Q: The target is the NTP pyrophosphohydrolase MazG putative catalytic core domain-containing protein from Pseudomonas.

Target sequence: MAVQQDNALINDLMEQVLFLVSHPTLNAEAPDQQEVDQLFAEVRQNIWHMLSEKLDLAGRELNEHTAKALDAIIYVVTGLGQSIGGAADEEAQLALLNKARGEVWYVVENHIL

Starting minibinder: SLSPSEKRFELFLKLSEKDPPEKNKVHLLAFERFYEETGDYEKAERAKKVREEVEAEIERAAA

A model of the two together, with the target as the first chain:
């Protein structure tokens, strides 16, 4: 049985990472690495809790494979935040957004479920 | 009262004022497109208005 793409879940995940990407600590001239590491850890934990609750993964241990999948989600959305300003027009910006949304779901479907 | 997402967005708008305007512009654009696509038109419009102000500031500084 194929799991239907959960756009509401994807949107919540992306919003969390967009707040991370835009966080003043990451955009400071000399970022404090301890604060950066803490922010990433908090976002990773929040994403795991969202996925666990929405996809009924209670009792499932966060193993190394799943942790890498969570990082992949974070990096997909981080890439969107870095590339959208270079897009030629609104159509290109929306294409980047929708590509990122699909990549997030691909990771969820193939590496977390 | 404000939801957690609304609180985070308001915090972002306030704190990002201290970021370099070129970076702030890009982040605002990302939020604008995201909220347009997800149907949160209030946040999209707010991001757009702040982005336009940032762009005007960049243009004035370059003059």
């Amino acid at each position: 049985m194929a799991v239907q793409q959960d756009n509401a879940l994807i949107n919540d995940l992306m919003e969390q990472v967009l707040f991370l990407v835009s966080h003043p600590t990451l955009n400071a001239e000399a970022p404090d690495q301890q604060e950066v590491d803490q922010l990433f850890a908090e976002v990773r934990q929040n994403i795991w809790h969202m996925l666990s609750e929405k996809l009924d993964l209670a009792g499932r241990e966060l193993n190394e494979h799943t942790a890498k999948a969570l990082d992949a989600i974070i990096y997909v959305v981080t890439g969107l935040g870095q590339s959208i300003g270079g897009a030629a027009d609104e159509e290109a910006q929306l294409a980047l957004l929708n590509k990122a949304r699909g990549e997030v779901w691909y990771v969820v479907e193939n590496h977390i479920l | 009262s404000l939801s957690p997402s609304e609180k985070r967005f308001e915090l972002f708008l306030k704190l990002s004022e201290k970021d370099p305007p070129e970076k702030n512009k890009v982040h605002l654009l990302a939020f604008e497109r995201f909220y347009e696509e997800t149907g949160d038109y209030e946040k999209a419009e707010r991001a757009k208005k702040v982005r336009e102000e940032v762009e005007a500031e960049i243009e004035r500084a370059a003059a």

A: Every structure here, and every gain, loss or lack of change, is a computational estimate rather than a measurement.

Q: What does Phe31Ile do to the binder?

A: It is predicted to weaken binding. Phe31, in the binder's second helix, lies against target Leu18 and Phe19, and the mutant cannot be placed reliably on the target. Isoleucine is also hydrophobic, but its branched shape may be a poor substitute for a flat ring. The starting design remains the parent.

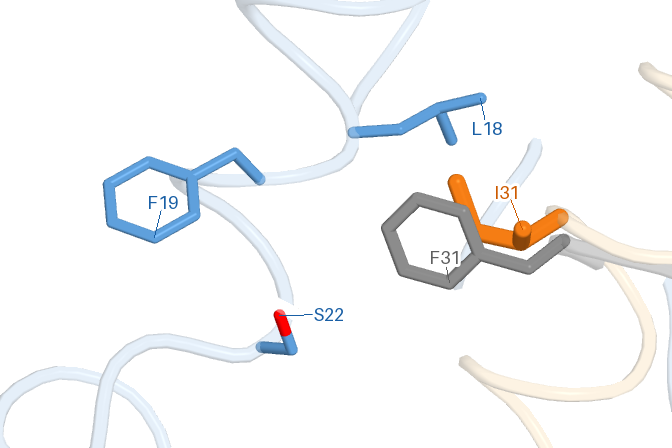
Phe31Ile, with the old side chain in gray, the new one in orange, and target Leu18, Phe19 and Ser22 in blue. Only one of the repeated predictions is pictured each time, with dashes for its possible hydrogen bonds; the text counts only contacts that most of the models share.

Q: And Leu11Lys, in the first helix?

A: The modelled interface improves, and this mutant becomes the parent. Neither side chain touches the target consistently, so the benefit is probably indirect. Elsewhere, binder Lys18, Asp19 and Phe34 gain contacts with target Pro24, Asn27 and Leu97, respectively, while binder Glu37 loses its salt bridge to target Arg101.

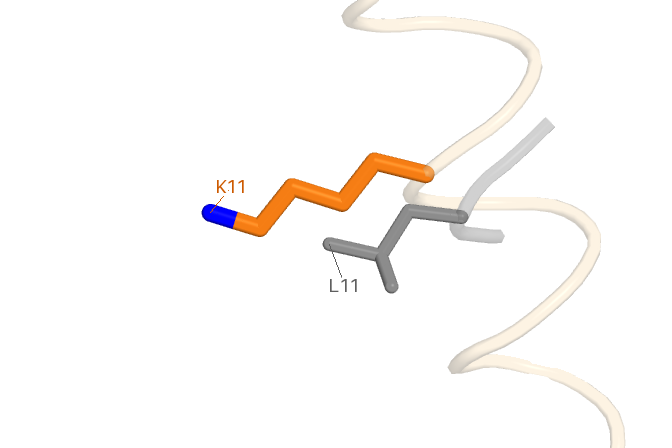
Leu11Lys, with no target residue near enough to draw.

Q: How does Phe31His fare?

A: Predicted affinity is much lower. Where phenylalanine rests on target Leu18 and Phe19, histidine leaves the binder without a dependable binding position. Its smaller, more polar ring may hold this hydrophobic patch too weakly for this parent, which stays unchanged.

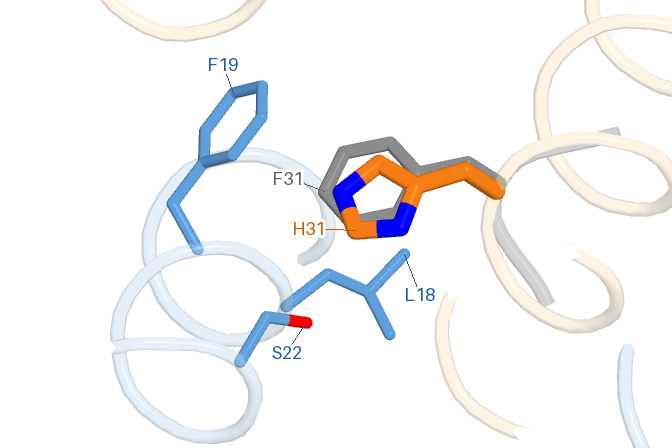
Phe31His beside target Leu18, Phe19 and Ser22.

Q: What about His27Ile, in the second helix?

A: The modelled interaction gets far weaker, so the mutation is dropped. Both residues touch target Ser22, and binder Glu37 even regains its bridge to target Arg101. The contacts do not explain the loss, though histidine's shape or polarity may suit this site.

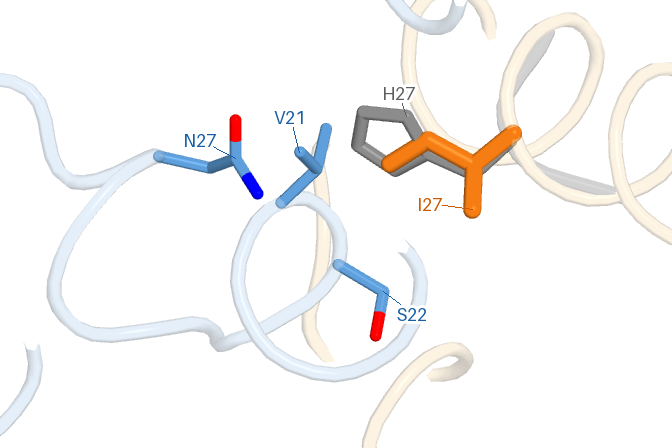
His27Ile with target Val21, Ser22 and Asn27.

Q: What happens with Thr38Phe, further along that helix?

A: The modelled interface deteriorates sharply, and Thr38 stays. Either side chain contacts target Asn11, and the bridge to target Arg101 returns here too. A bulky hydrophobic ring may fit this polar spot badly, but no lost contact accounts for the result.

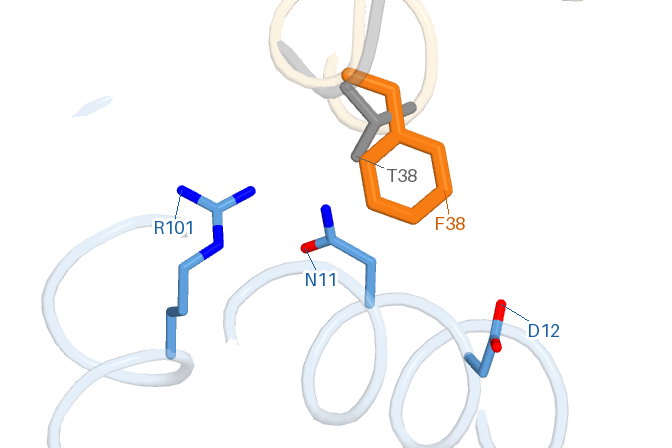
Thr38Phe near target Asn11, Asp12 and Arg101.

Q: And Asp19Val, in the loop between those helices?

A: It is predicted to strengthen binding greatly. Aspartate touches only target Asn27, whereas valine reaches Pro24 as well, and binder His27 gains a hydrogen bond to target Asn27. A small hydrophobic side chain plausibly sits against the proline ring more readily than a charged one. The parent now carries Leu11Lys/Asp19Val.

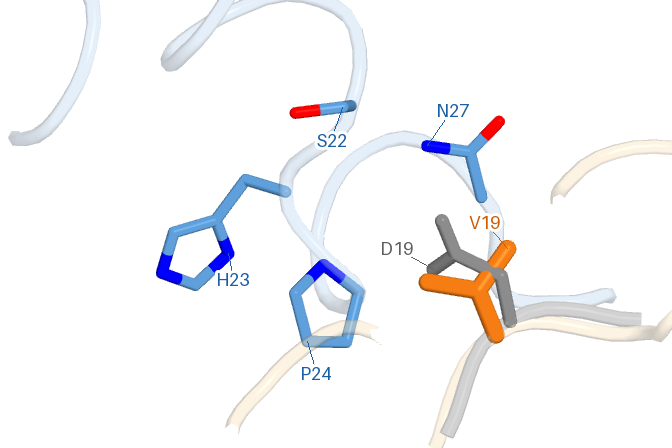
Asp19Val with target Ser22, His23, Pro24 and Asn27.

Q: What does Leu15His do in the first helix?

A: Predicted affinity is lower, so leucine is kept. Histidine preserves the contact with target Pro24 and adds Ser22, but binder Lys18 loses Pro24, and Val19 trades Pro24 and Asn27 for Ser22. That disturbed packing seems to outweigh a new salt bridge from binder Arg8 to target Glu15 and a hydrogen bond from binder Lys23 to target Asn27.

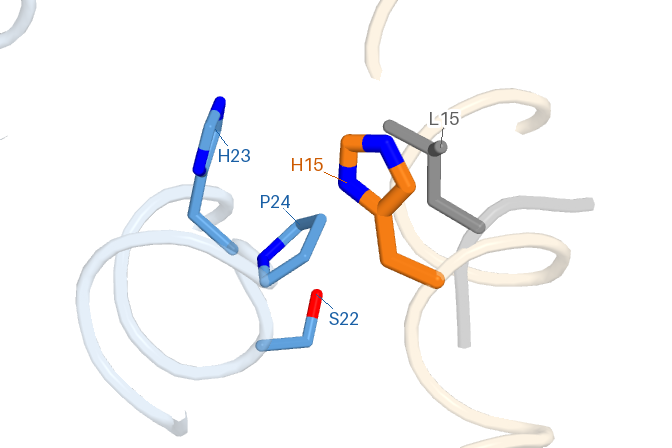
Leu15His beside target Ser22, His23 and Pro24.

Q: How about Asn24Arg?

A: Predicted binding is essentially unchanged. At this second-helix position, neither asparagine nor arginine makes a lasting target contact, which probably explains why the added charge matters little. The parent keeps Asn24.

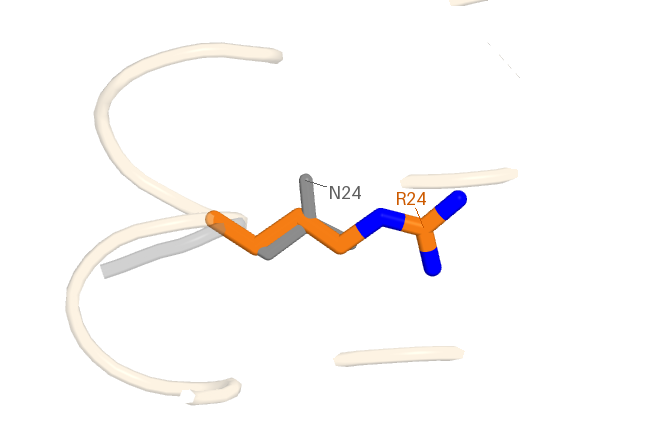
Asn24Arg, with no target residue within drawing range.

Q: What does Phe31His do on the present parent?

A: This time the modelled interaction holds about level. Histidine lies against target Leu18 and Phe19, as phenylalanine does. The two parents differ only by Asp19Val, so better loop packing may let the binder tolerate a more polar ring here. A mutation's effect can depend on the rest of the sequence. Phe31 is retained.

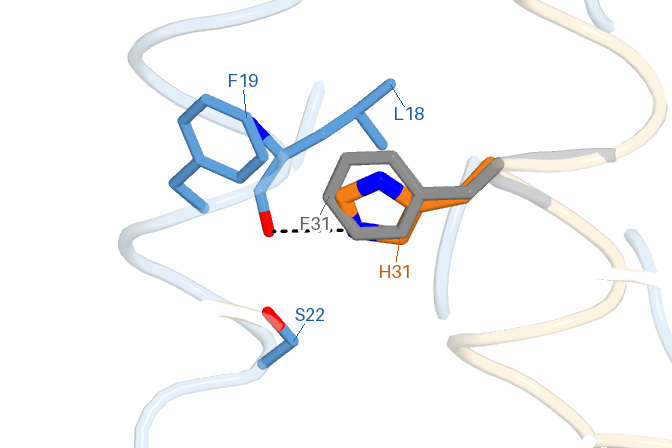
Phe31His facing target Leu18, Phe19 and Ser22.

Q: And His27Ala?

A: The modelled interface deteriorates badly, and His27 stays. Histidine now touches target Val21, Ser22 and Asn27 and hydrogen-bonds to Asn27. Alanine keeps only Ser22, although the bridge to target Arg101 reappears. Taken with the isoleucine result, this suggests a need for both reach and polarity.

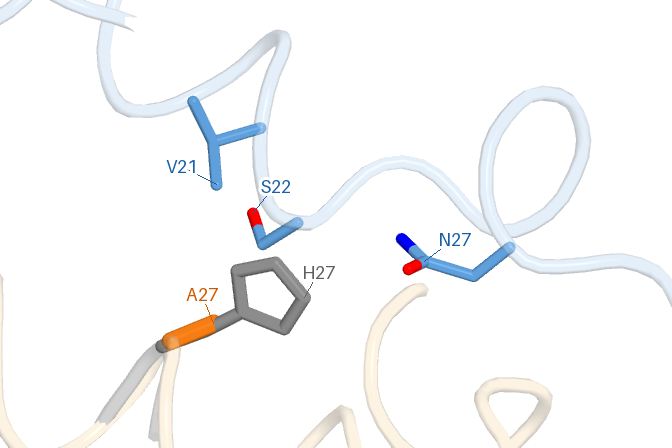
His27Ala near target Val21, Ser22 and Asn27.

Q: What comes of Arg33Trp, in the second helix?

A: The modelled interaction gets weaker. Arginine lies along target Ile84, Glu90, Gln93 and Leu94, hydrogen-bonding to Gln93. Tryptophan contacts Leu80, Ile84, Gln93 and Leu97 without that bond. Binder Phe34 picks up target Met14, but binder Pro20 and Leu29 lose target Asn27 and Gln93, respectively. The new hydrophobic contacts apparently do not repay the losses, and Arg33 remains.

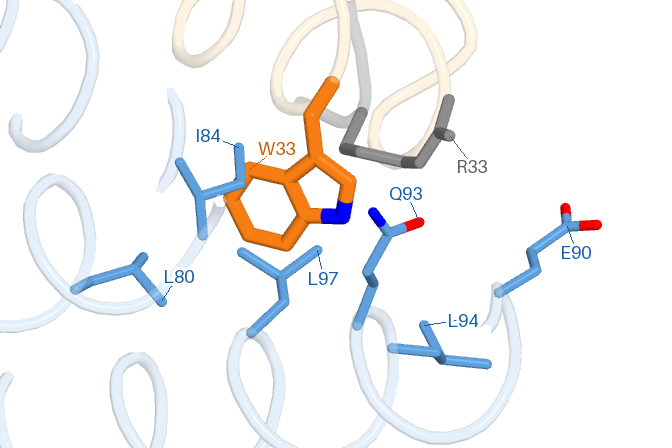
Arg33Trp among target Leu80, Ile84, Glu90, Gln93, Leu94 and Leu97.

Q: What about Pro20Asn, in the loop?

A: Predicted affinity is about the same. Proline touches target Asn27, while asparagine has no consistent partner, and binder His27 loses its hydrogen bond to Asn27. That bond alone is therefore unlikely to explain the value of His27. The parent keeps proline.

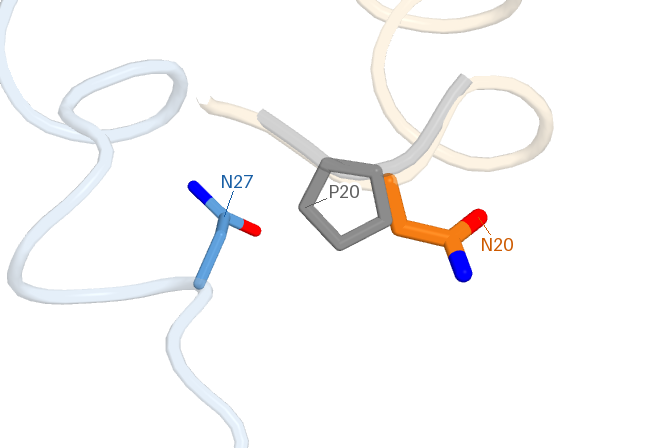
Pro20Asn beside target Asn27.

Q: And Arg33Glu?

A: The modelled interface is comparable to the parent's, and the mutation is not carried forward. Glutamate loses target Glu90 and Leu94 but keeps Ile84 and Gln93, including the hydrogen bond. Other contacts shift, with target Met14, Gly81 and Gly85 gained, while binder Pro20, Leu29 and Glu37 leave their former partners. Set beside tryptophan, this suggests that a flexible side chain bonding to Gln93 matters more than the sign of its charge.

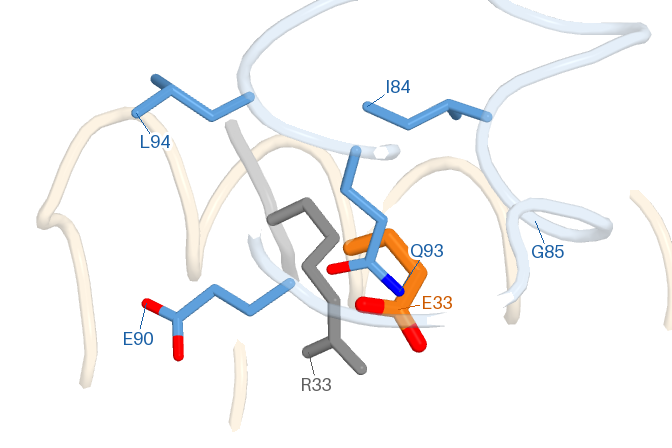
Arg33Glu with target Ile84, Gly85, Glu90, Gln93 and Leu94.

Q: How does Phe31Lys compare with the parent?

A: It is predicted to weaken binding severely and is set aside. The ring that covers target Leu18 and Phe19 is gone, and no trustworthy bound arrangement emerges. Burying a charge against those hydrophobic residues is probably costly.

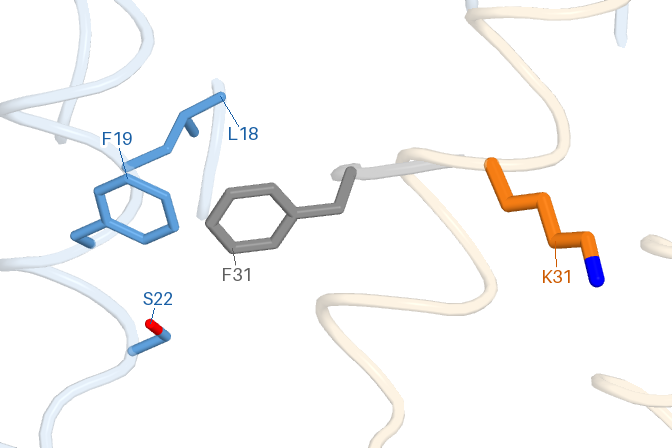
Phe31Lys, overlaid on the parent's pose, with target Leu18, Phe19 and Ser22.

Q: What happens with Phe9Val, in the first helix?

A: Predicted affinity is lower, so Phe9 stays. Both side chains only graze target Phe19, and the bridge to target Arg101 returns, leaving the decline unexplained by the contacts.

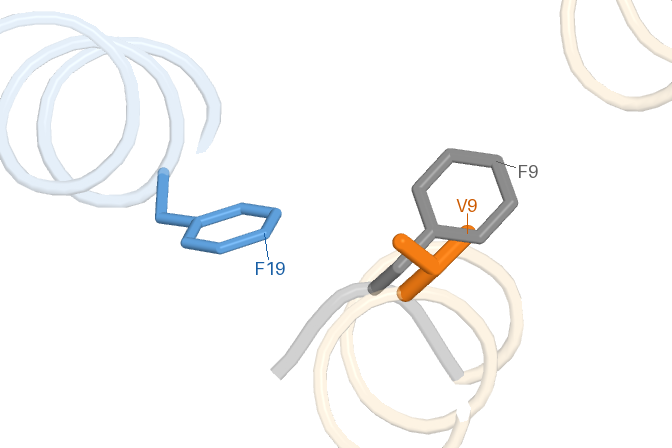
Phe9Val near target Phe19.

Q: And Phe31Ser?

A: The modelled interaction becomes much weaker. Serine gives up the contacts with target Leu18 and Phe19 and finds no stable replacement. It is presumably too small and polar to cover the patch, and the parent keeps phenylalanine.

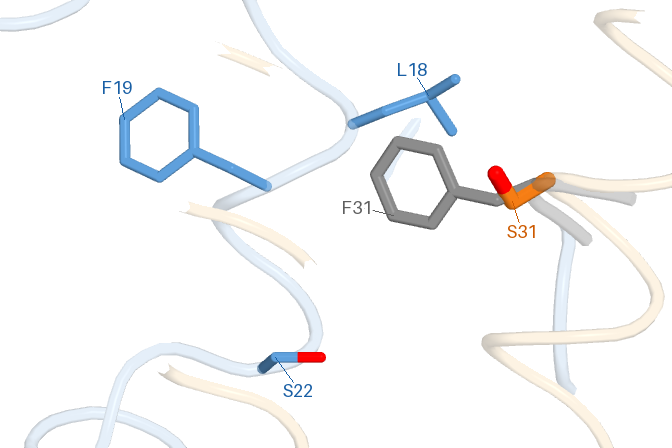
Phe31Ser with target Leu18, Phe19 and Ser22.

Q: What does Arg8Lys do?

A: It leaves predicted binding much as it is. Both residues reach from the first helix to rest against target Phe19, so either long, positively charged side chain seems to serve. Arg8 is retained.

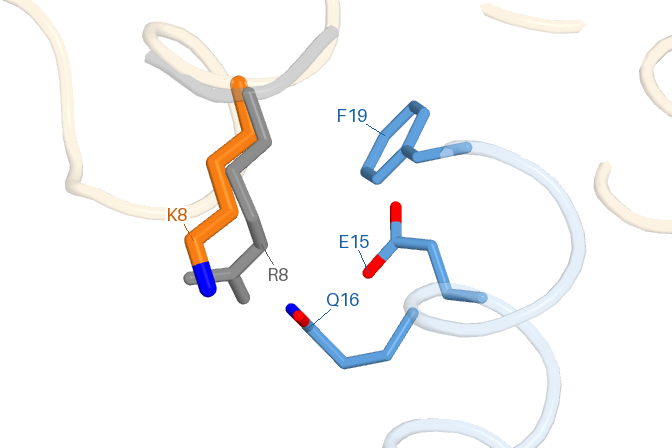
Arg8Lys beside target Glu15, Gln16 and Phe19.

Q: Which design is best overall?

A: The Leu11Lys/Asp19Val mutant, with a confidently modelled interface and far higher predicted affinity than the starting design.

Its sequence: SLSPSEKRFEKFLKLSEKVPPEKNKVHLLAFERFYEETGDYEKAERAKKVREEVEAEIERAAA

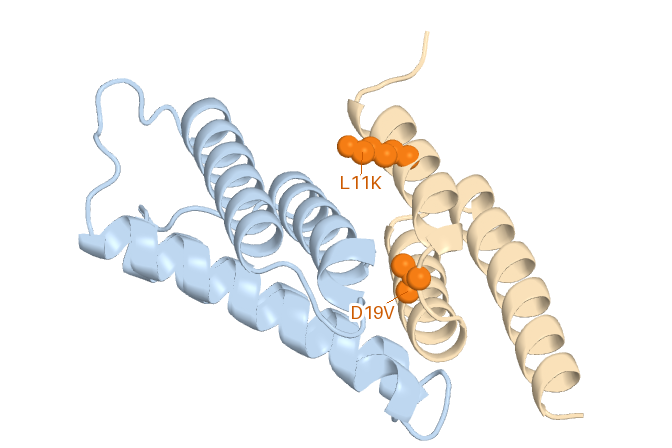
The whole complex, with the target in pale blue, the binder in pale orange, and the Leu11Lys/Asp19Val side chains as orange spheres.

Q: What does this target want from a binder?

A: The predictions favor an aromatic ring at binder position 31 against target Leu18 and Phe19, most dependably phenylalanine, and histidine at 27 beside target Val21, Ser22 and Asn27. They favor hydrophobic residues around target Pro24, namely valine at 19 and leucine at 15, and a flexible side chain at 33 that hydrogen-bonds to target Gln93. Lysine at 11 and phenylalanine at 9 are preferred despite little or no direct contact. Binder Phe12 and Phe34 add aromatic packing and Tyr35 hydrogen-bonds to target Glu15, though no mutant tests them.

The predictions disfavor isoleucine, lysine or serine at 31, isoleucine or alanine at 27, histidine at 15, and large rings at 33 or 38. Restoring the salt bridge from binder Glu37 to target Arg101 is no sign of progress by itself, since it appears in several mutants with lower predicted affinity and is absent from the best design.